Designing an antibody Fv against a bifunctional DNA primase/polymerase N-terminal domain protein

The target is a DNA primase/polymerase bifunctional N-terminal domain-containing protein from Actinomycetes.

Target sequence: MLSRLQPRLSGSHARRFRRRAREYAAHQWPVAALAVPRLGRCPCERGDCIEPHLLDGTTINDPEQAEETWADHGWGIALITSRFDIVDLPARYGAFLHEQLNTRCPTATVPHDRRWHFVMEPGSVDADLVAAAGGVLHSGPDDWIAASPTRIDAGFRIGWIVPPVHTQWRAYRRSDAVGALLLG

Starting Fv, numbered sequentially along each chain: VH: EVQLVESGPALVKPTQTLTLTCSFSGFSLSTSGFYVSWIRQPPGKALEWLALISYSDTINYITYSSSLKTRLTISKDTSKSQVVLTMTNMDPVDTATYYCARLLILGLFIYDALDLWGRGTLVTVSS VL: QPVLTQPPSASGTPGQRVTISCSGSSSNFEDSDVSWYQQVPGTAPKLLIYGDDQRPSGVPDRFSGSKSATSASLAISGLQSEDEADYYCAANLDVIGYSLVFGGGTKLTVL

Every structure and outcome here is a computed prediction, and no affinity has been measured.

1. Heavy Y35F + light E30G + light D31E. Heavy Y35 rests against target A154. Light E30 and D31 both form salt bridges with target R19 and R20, and D31 also hydrogen-bonds to S148. Computed binding goes down. Heavy F35 keeps its contact and adds target L39, but light G30 only grazes R16 and light E31 holds just the R20 bridge. Weaker pairing with the arginines is a likely cause, though the edits aren't separated.

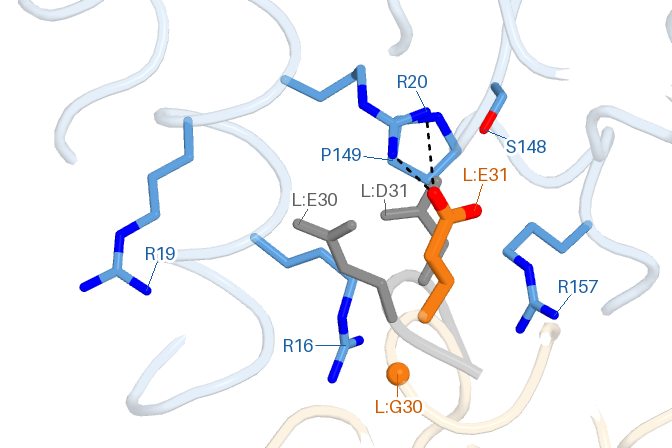
Light D31E and E30G near target R16, R19, R20 and S148, with old side chains in gray, new ones in orange and target residues in blue. Throughout, dashed lines are the polar contacts of just the one model drawn; the text goes by what most predictions agree on, which may be fewer bonds.

2. Light E30M + light D52Y + light V95I. Besides the E30 bridges, this involves D52, which pairs with target R16 and hydrogen-bonds to S12, and V95, which lies against target G159 and I161. The mutant is expected to hurt badly, and the Fv has no reliable placement. Removing two acids from an arginine-rich surface could account for that.

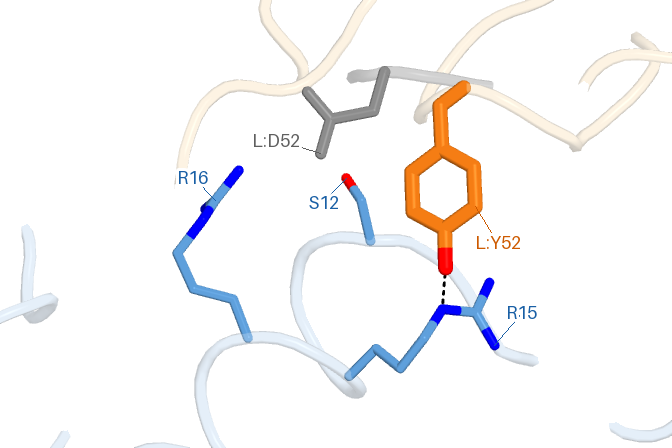
Light D52Y beside target S12, R15 and R16.

3. Heavy I110Y + light D31K + light N92R. Heavy I110 touches target R38, D153 and A154, light D31 bridges to R19 and R20, and light N92 makes a backbone hydrogen bond with R157. Computed binding drops sharply, leaving the pose uncertain. Two new positive charges near target arginines probably cause repulsion, although the bulkier tyrosine may contribute.

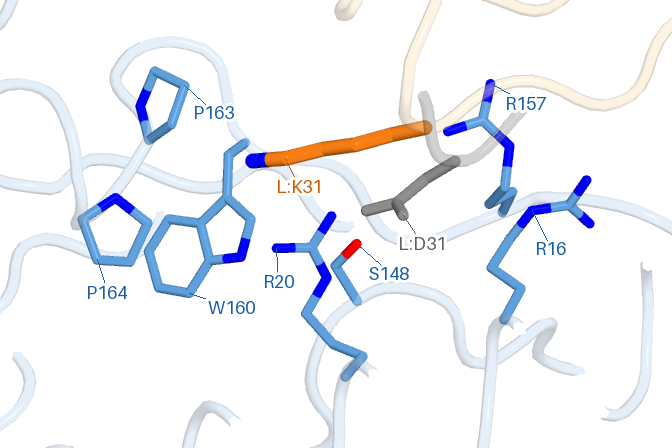
Light D31K laid onto the parent pose, near target R16, R20, S148 and R157.

4. Heavy I59Y. This CDR-H2 isoleucine only brushes target D153. The edit is expected to hurt. The tyrosine reaches target L39 and D153 and hydrogen-bonds to the latter, so the contacts don't explain the decline.

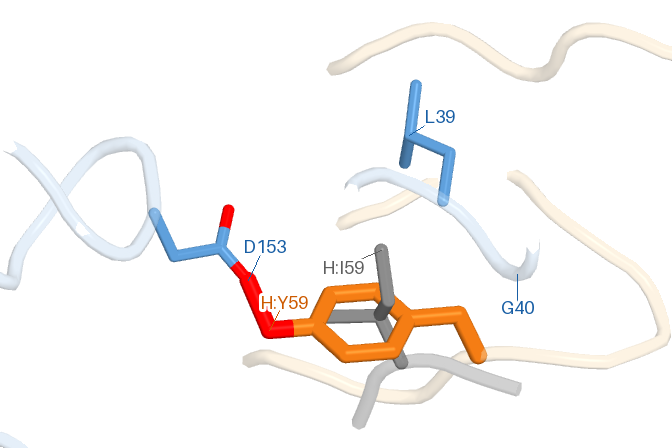
Heavy I59Y near target L39, G40 and D153, with the old binder laid onto the new pose.

5. Light D53K. In CDR-L2, D53 sits against target G11 and S12, hydrogen-bonds to the S12 backbone and forms a salt bridge with R15. Computed binding goes down. Lysine keeps only a faint contact with S12. It likely suffers from both the lost bonds and a positive charge near R15.

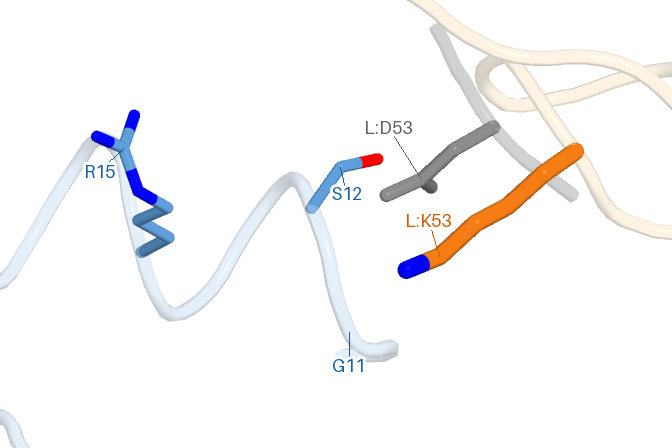
Light D53K beside target G11, S12 and R15.

6. Heavy Y35F + light D94I + light V95G. Heavy Y35 contacts target A154, and light D94 skims R157. Light V95 leans on target G159 and I161 and makes a backbone hydrogen bond with T109. This combination is expected to help, and it becomes the parent sequence. The pose shifts: heavy F35 now meets target F156, light I94 has no lasting partner, and light G95 retains the T109 bond. CDR-H3 gains contacts with target P7 and R8, while light E30 loses its R19 bridge. Glycine may let CDR-L3 settle differently, but no edit can take the credit alone, and heavy Y35F was also in mutant 1.

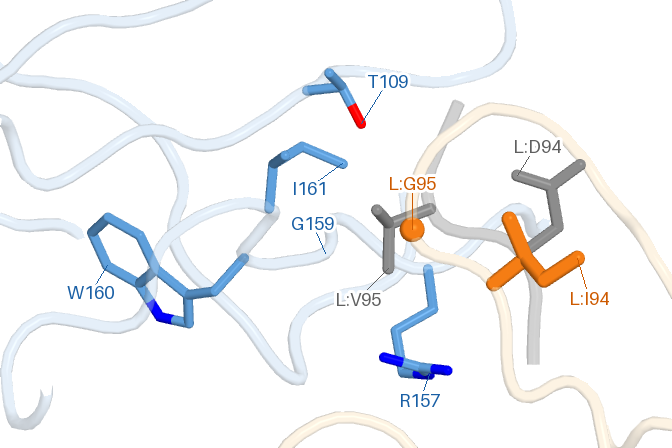
Light V95G and D94I near target T109, R157, G159 and I161.

7. Heavy S28D + light D52S + light S57G. Heavy S28 has no regular target partner, light D52 holds target S12 and R16, and light S57 makes backbone hydrogen bonds with R4. Computed binding falls a long way, and no dependable complex emerges. Serine cannot replace the salt bridge to R16, which makes light D52S a plausible cause among the three.

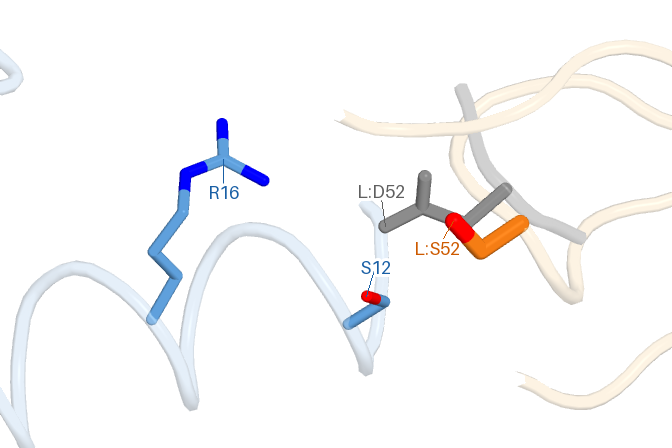
Light D52S beside target S12 and R16.

8. Light D31Y. In the current parent sequence, this CDR-L1 aspartate bridges to target R20, hydrogen-bonds with S148 and, through the backbone, R16, and nestles against P149 and R157. The edit is expected to hurt severely, with the binding mode left unresolved. A large neutral ring probably suits this tight, positive site in neither size nor charge.

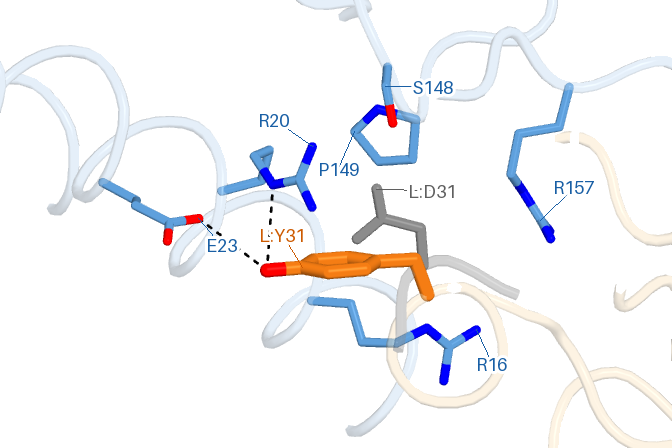
Light D31Y among target R16, R20, S148, P149 and R157.

9. Heavy D115Y + light S32D + light P56W. Heavy D115 touches target L5, light S32 makes a backbone hydrogen bond with R16, and light P56 lies against R4 and L5. Computed binding goes down. Light D32 gains a salt bridge with target R157, but neither new aromatic finds a stable contact. The pose moves, taking heavy F35 and Y61 off target F156, and those losses may outweigh the new bridge.

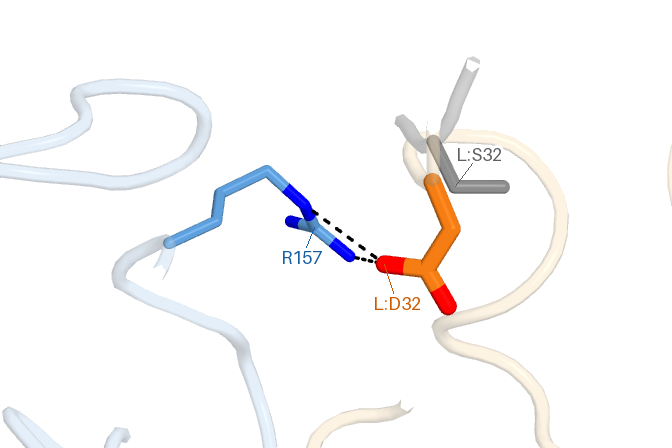
Light S32D beside target R157.

10. Heavy Y111W. This CDR-H3 tyrosine rests on target P7 and hydrogen-bonds to the backbone of R8. The swap is expected to hurt a great deal. Tryptophan merely grazes target H13, and neighboring heavy L106, L108 and I110 lose their contacts with target P7, P43 and R38, respectively. The larger ring, lacking the hydroxyl, seems to unsettle the whole loop.

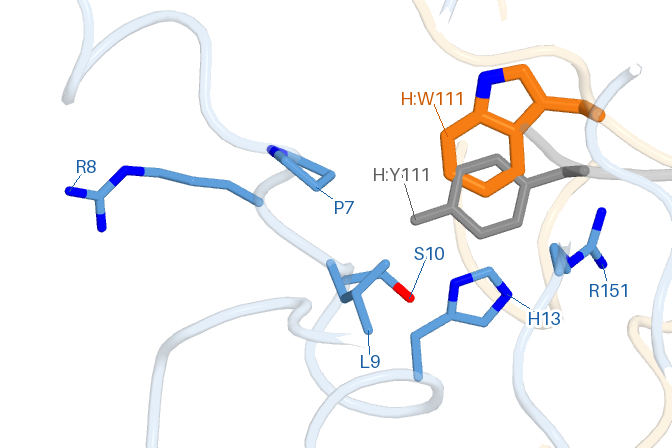
Heavy Y111W near target P7, R8, H13 and R151.

11. Light D31N. Asparagine is nearly the same shape as the aspartate that pairs with target R20 and hydrogen-bonds to S148. Computed binding goes down steeply, and the Fv cannot be placed with confidence. Bulk alone therefore seems unable to explain mutant 8. The negative charge itself appears to matter here.

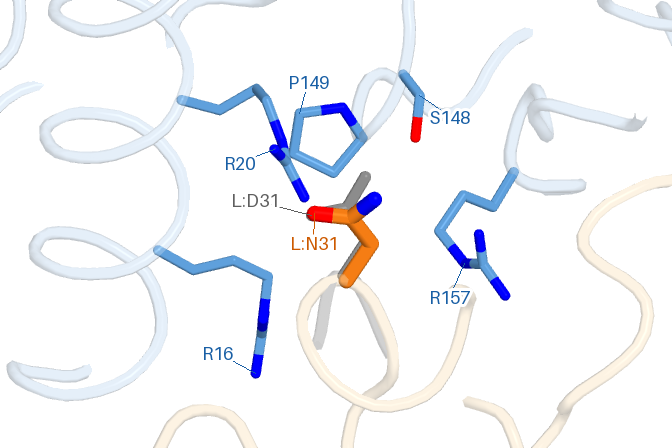
Light D31N laid onto the parent pose, near target R16, R20, S148 and R157.

12. Light D33L + light D52N + light S57H. D33 forms a salt bridge with target R151, D52 forms one with R16, and S57 has backbone hydrogen bonds with R4. Together the edits are expected to hurt heavily, and they yield no trustworthy pose. Neutralizing two arginine partners at once is the likely problem, but their shares can't be told apart.

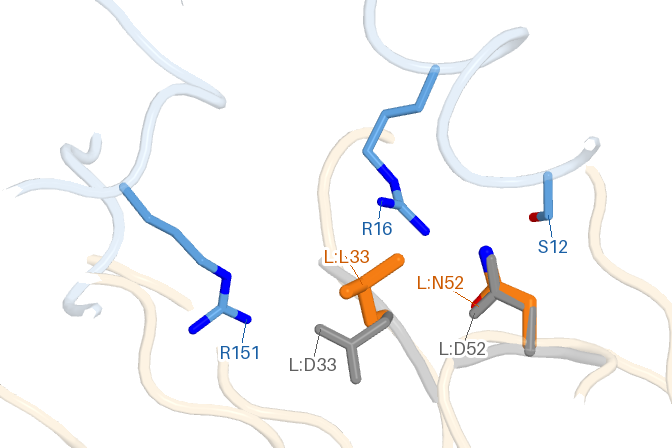
Light D33L and D52N laid onto the parent pose, near target S12, R16 and R151.

13. Heavy G33Y + heavy I59Y + light D52N. Heavy G33 makes no consistent contact, heavy I59 now touches target A154, and light D52 binds S12 and R16. Computed binding plunges, again without a settled pose. Every mutant replacing light D52 has done this, which points to its charge. However, it never changes alone, and heavy I59Y was already unfavorable in mutant 4.

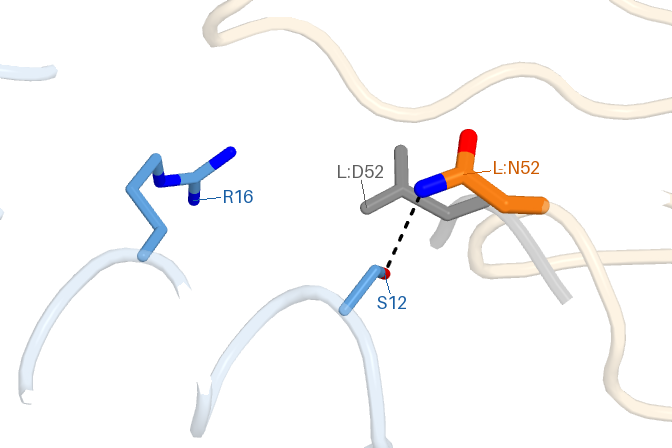
Light D52N beside target S12 and R16.

14. Light S27F. This CDR-L1 serine hydrogen-bonds to target R20 and touches P163. Computed binding goes up, and the edit is carried into the parent sequence. The phenyl ring fits against target R20, W160, P163, P164, V165 and W169. Covering this largely hydrophobic patch probably repays the lost hydrogen bond. CDR-H3 also rearranges, gaining target L39 and H13 while giving up R8, R41 and P43.

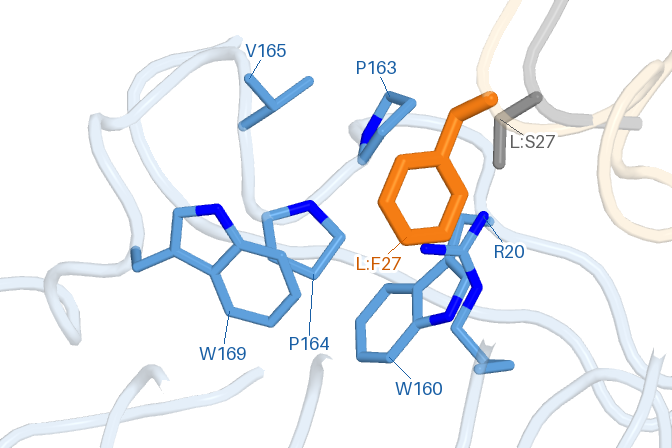
Light S27F among target R20, W160, P163, P164, V165 and W169.

15. Heavy L103Y + light D53Y + light N92V. Heavy L103 lies against target F156, light D53 now hydrogen-bonds to S10, and light N92 has its backbone bond with R157. This mutant is expected to hurt considerably, and its placement is unreliable. Crowding around F156 or the loss of polar side chains could be responsible.

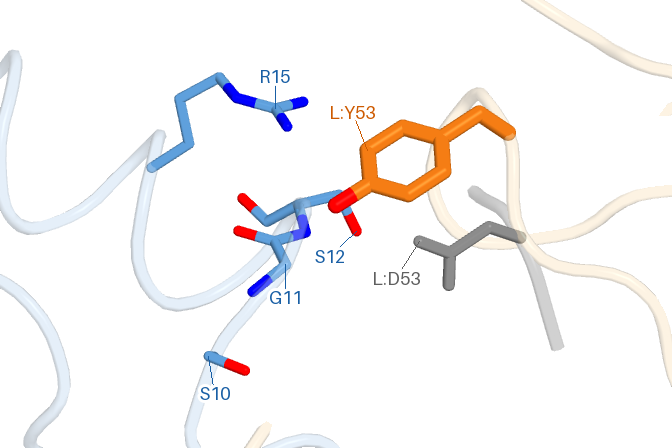
Light D53Y near target S10, G11, S12 and R15.

16. Light S57Q. In this parent sequence, S57 no longer has a persistent target contact. Computed binding goes down by a wide margin. Glutamine touches target R4 and restores the backbone hydrogen bonds there, while light F27 slips off target W169. These modest changes don't account for so large a drop.

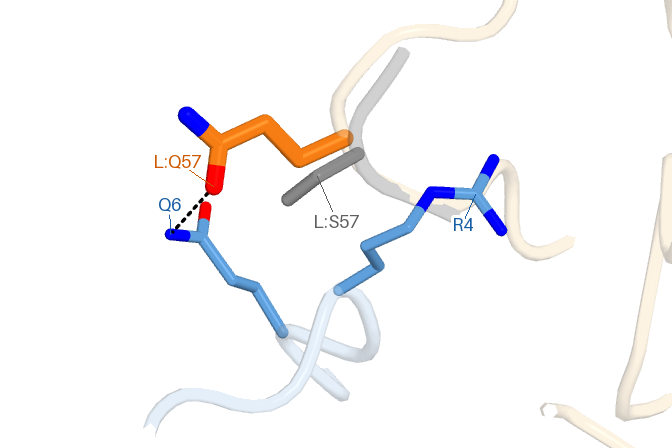
Light S57Q beside target R4 and Q6.

The best design overall is mutant 14, which carries heavy Y35F + light S27F + light D94I + light V95G. Its predicted binding is far better than that of the starting Fv, and its interface is modelled with confidence.

Final sequence: VH: EVQLVESGPALVKPTQTLTLTCSFSGFSLSTSGFFVSWIRQPPGKALEWLALISYSDTINYITYSSSLKTRLTISKDTSKSQVVLTMTNMDPVDTATYYCARLLILGLFIYDALDLWGRGTLVTVSS VL: QPVLTQPPSASGTPGQRVTISCSGSSFNFEDSDVSWYQQVPGTAPKLLIYGDDQRPSGVPDRFSGSKSATSASLAISGLQSEDEADYYCAANLIGIGYSLVFGGGTKLTVL

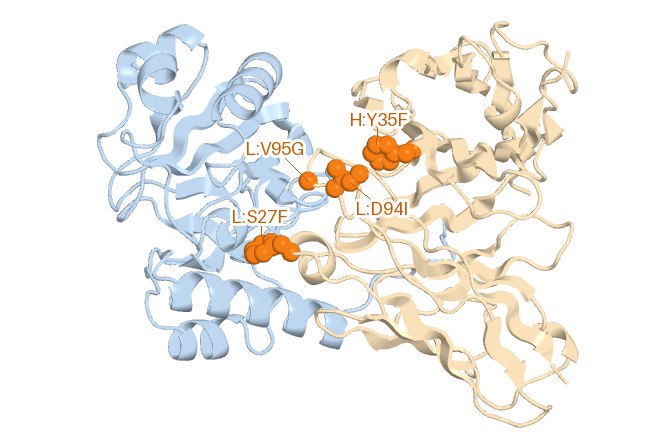
The whole final complex, with the target in pale blue, the binder in pale orange and side chains that differ from the start as orange spheres.

The predictions favor a binder that brings acids to this target's arginines. The clearest case is aspartate at light 31, facing target R20 and S148, where even asparagine is poorly tolerated. Aspartate at light 53 is preferred over lysine. Light D52 against target R16, light D33 against R151 and light E30 against R20 also look worth keeping, though that evidence comes from combined edits. Heavy D112, never varied, gives R151 a second partner.

Two hydrophobic sites complete the interface. Phenylalanine at light 27 covers the target patch from W160 to W169 and is the only gain traceable to a single edit. Target F156 is surrounded by heavy F35, L52, Y61, L103 and I105 and light Y98, which suggests keeping those side chains aromatic or aliphatic. Light N92 and G95 add backbone hydrogen bonds with target R157 and T109.

The predictions argue against neutralizing or reversing the light chain's arginine-facing acids, and against tryptophan in place of heavy Y111. They also disfavor heavy I59Y and light S57Q, even though both add contacts with the target.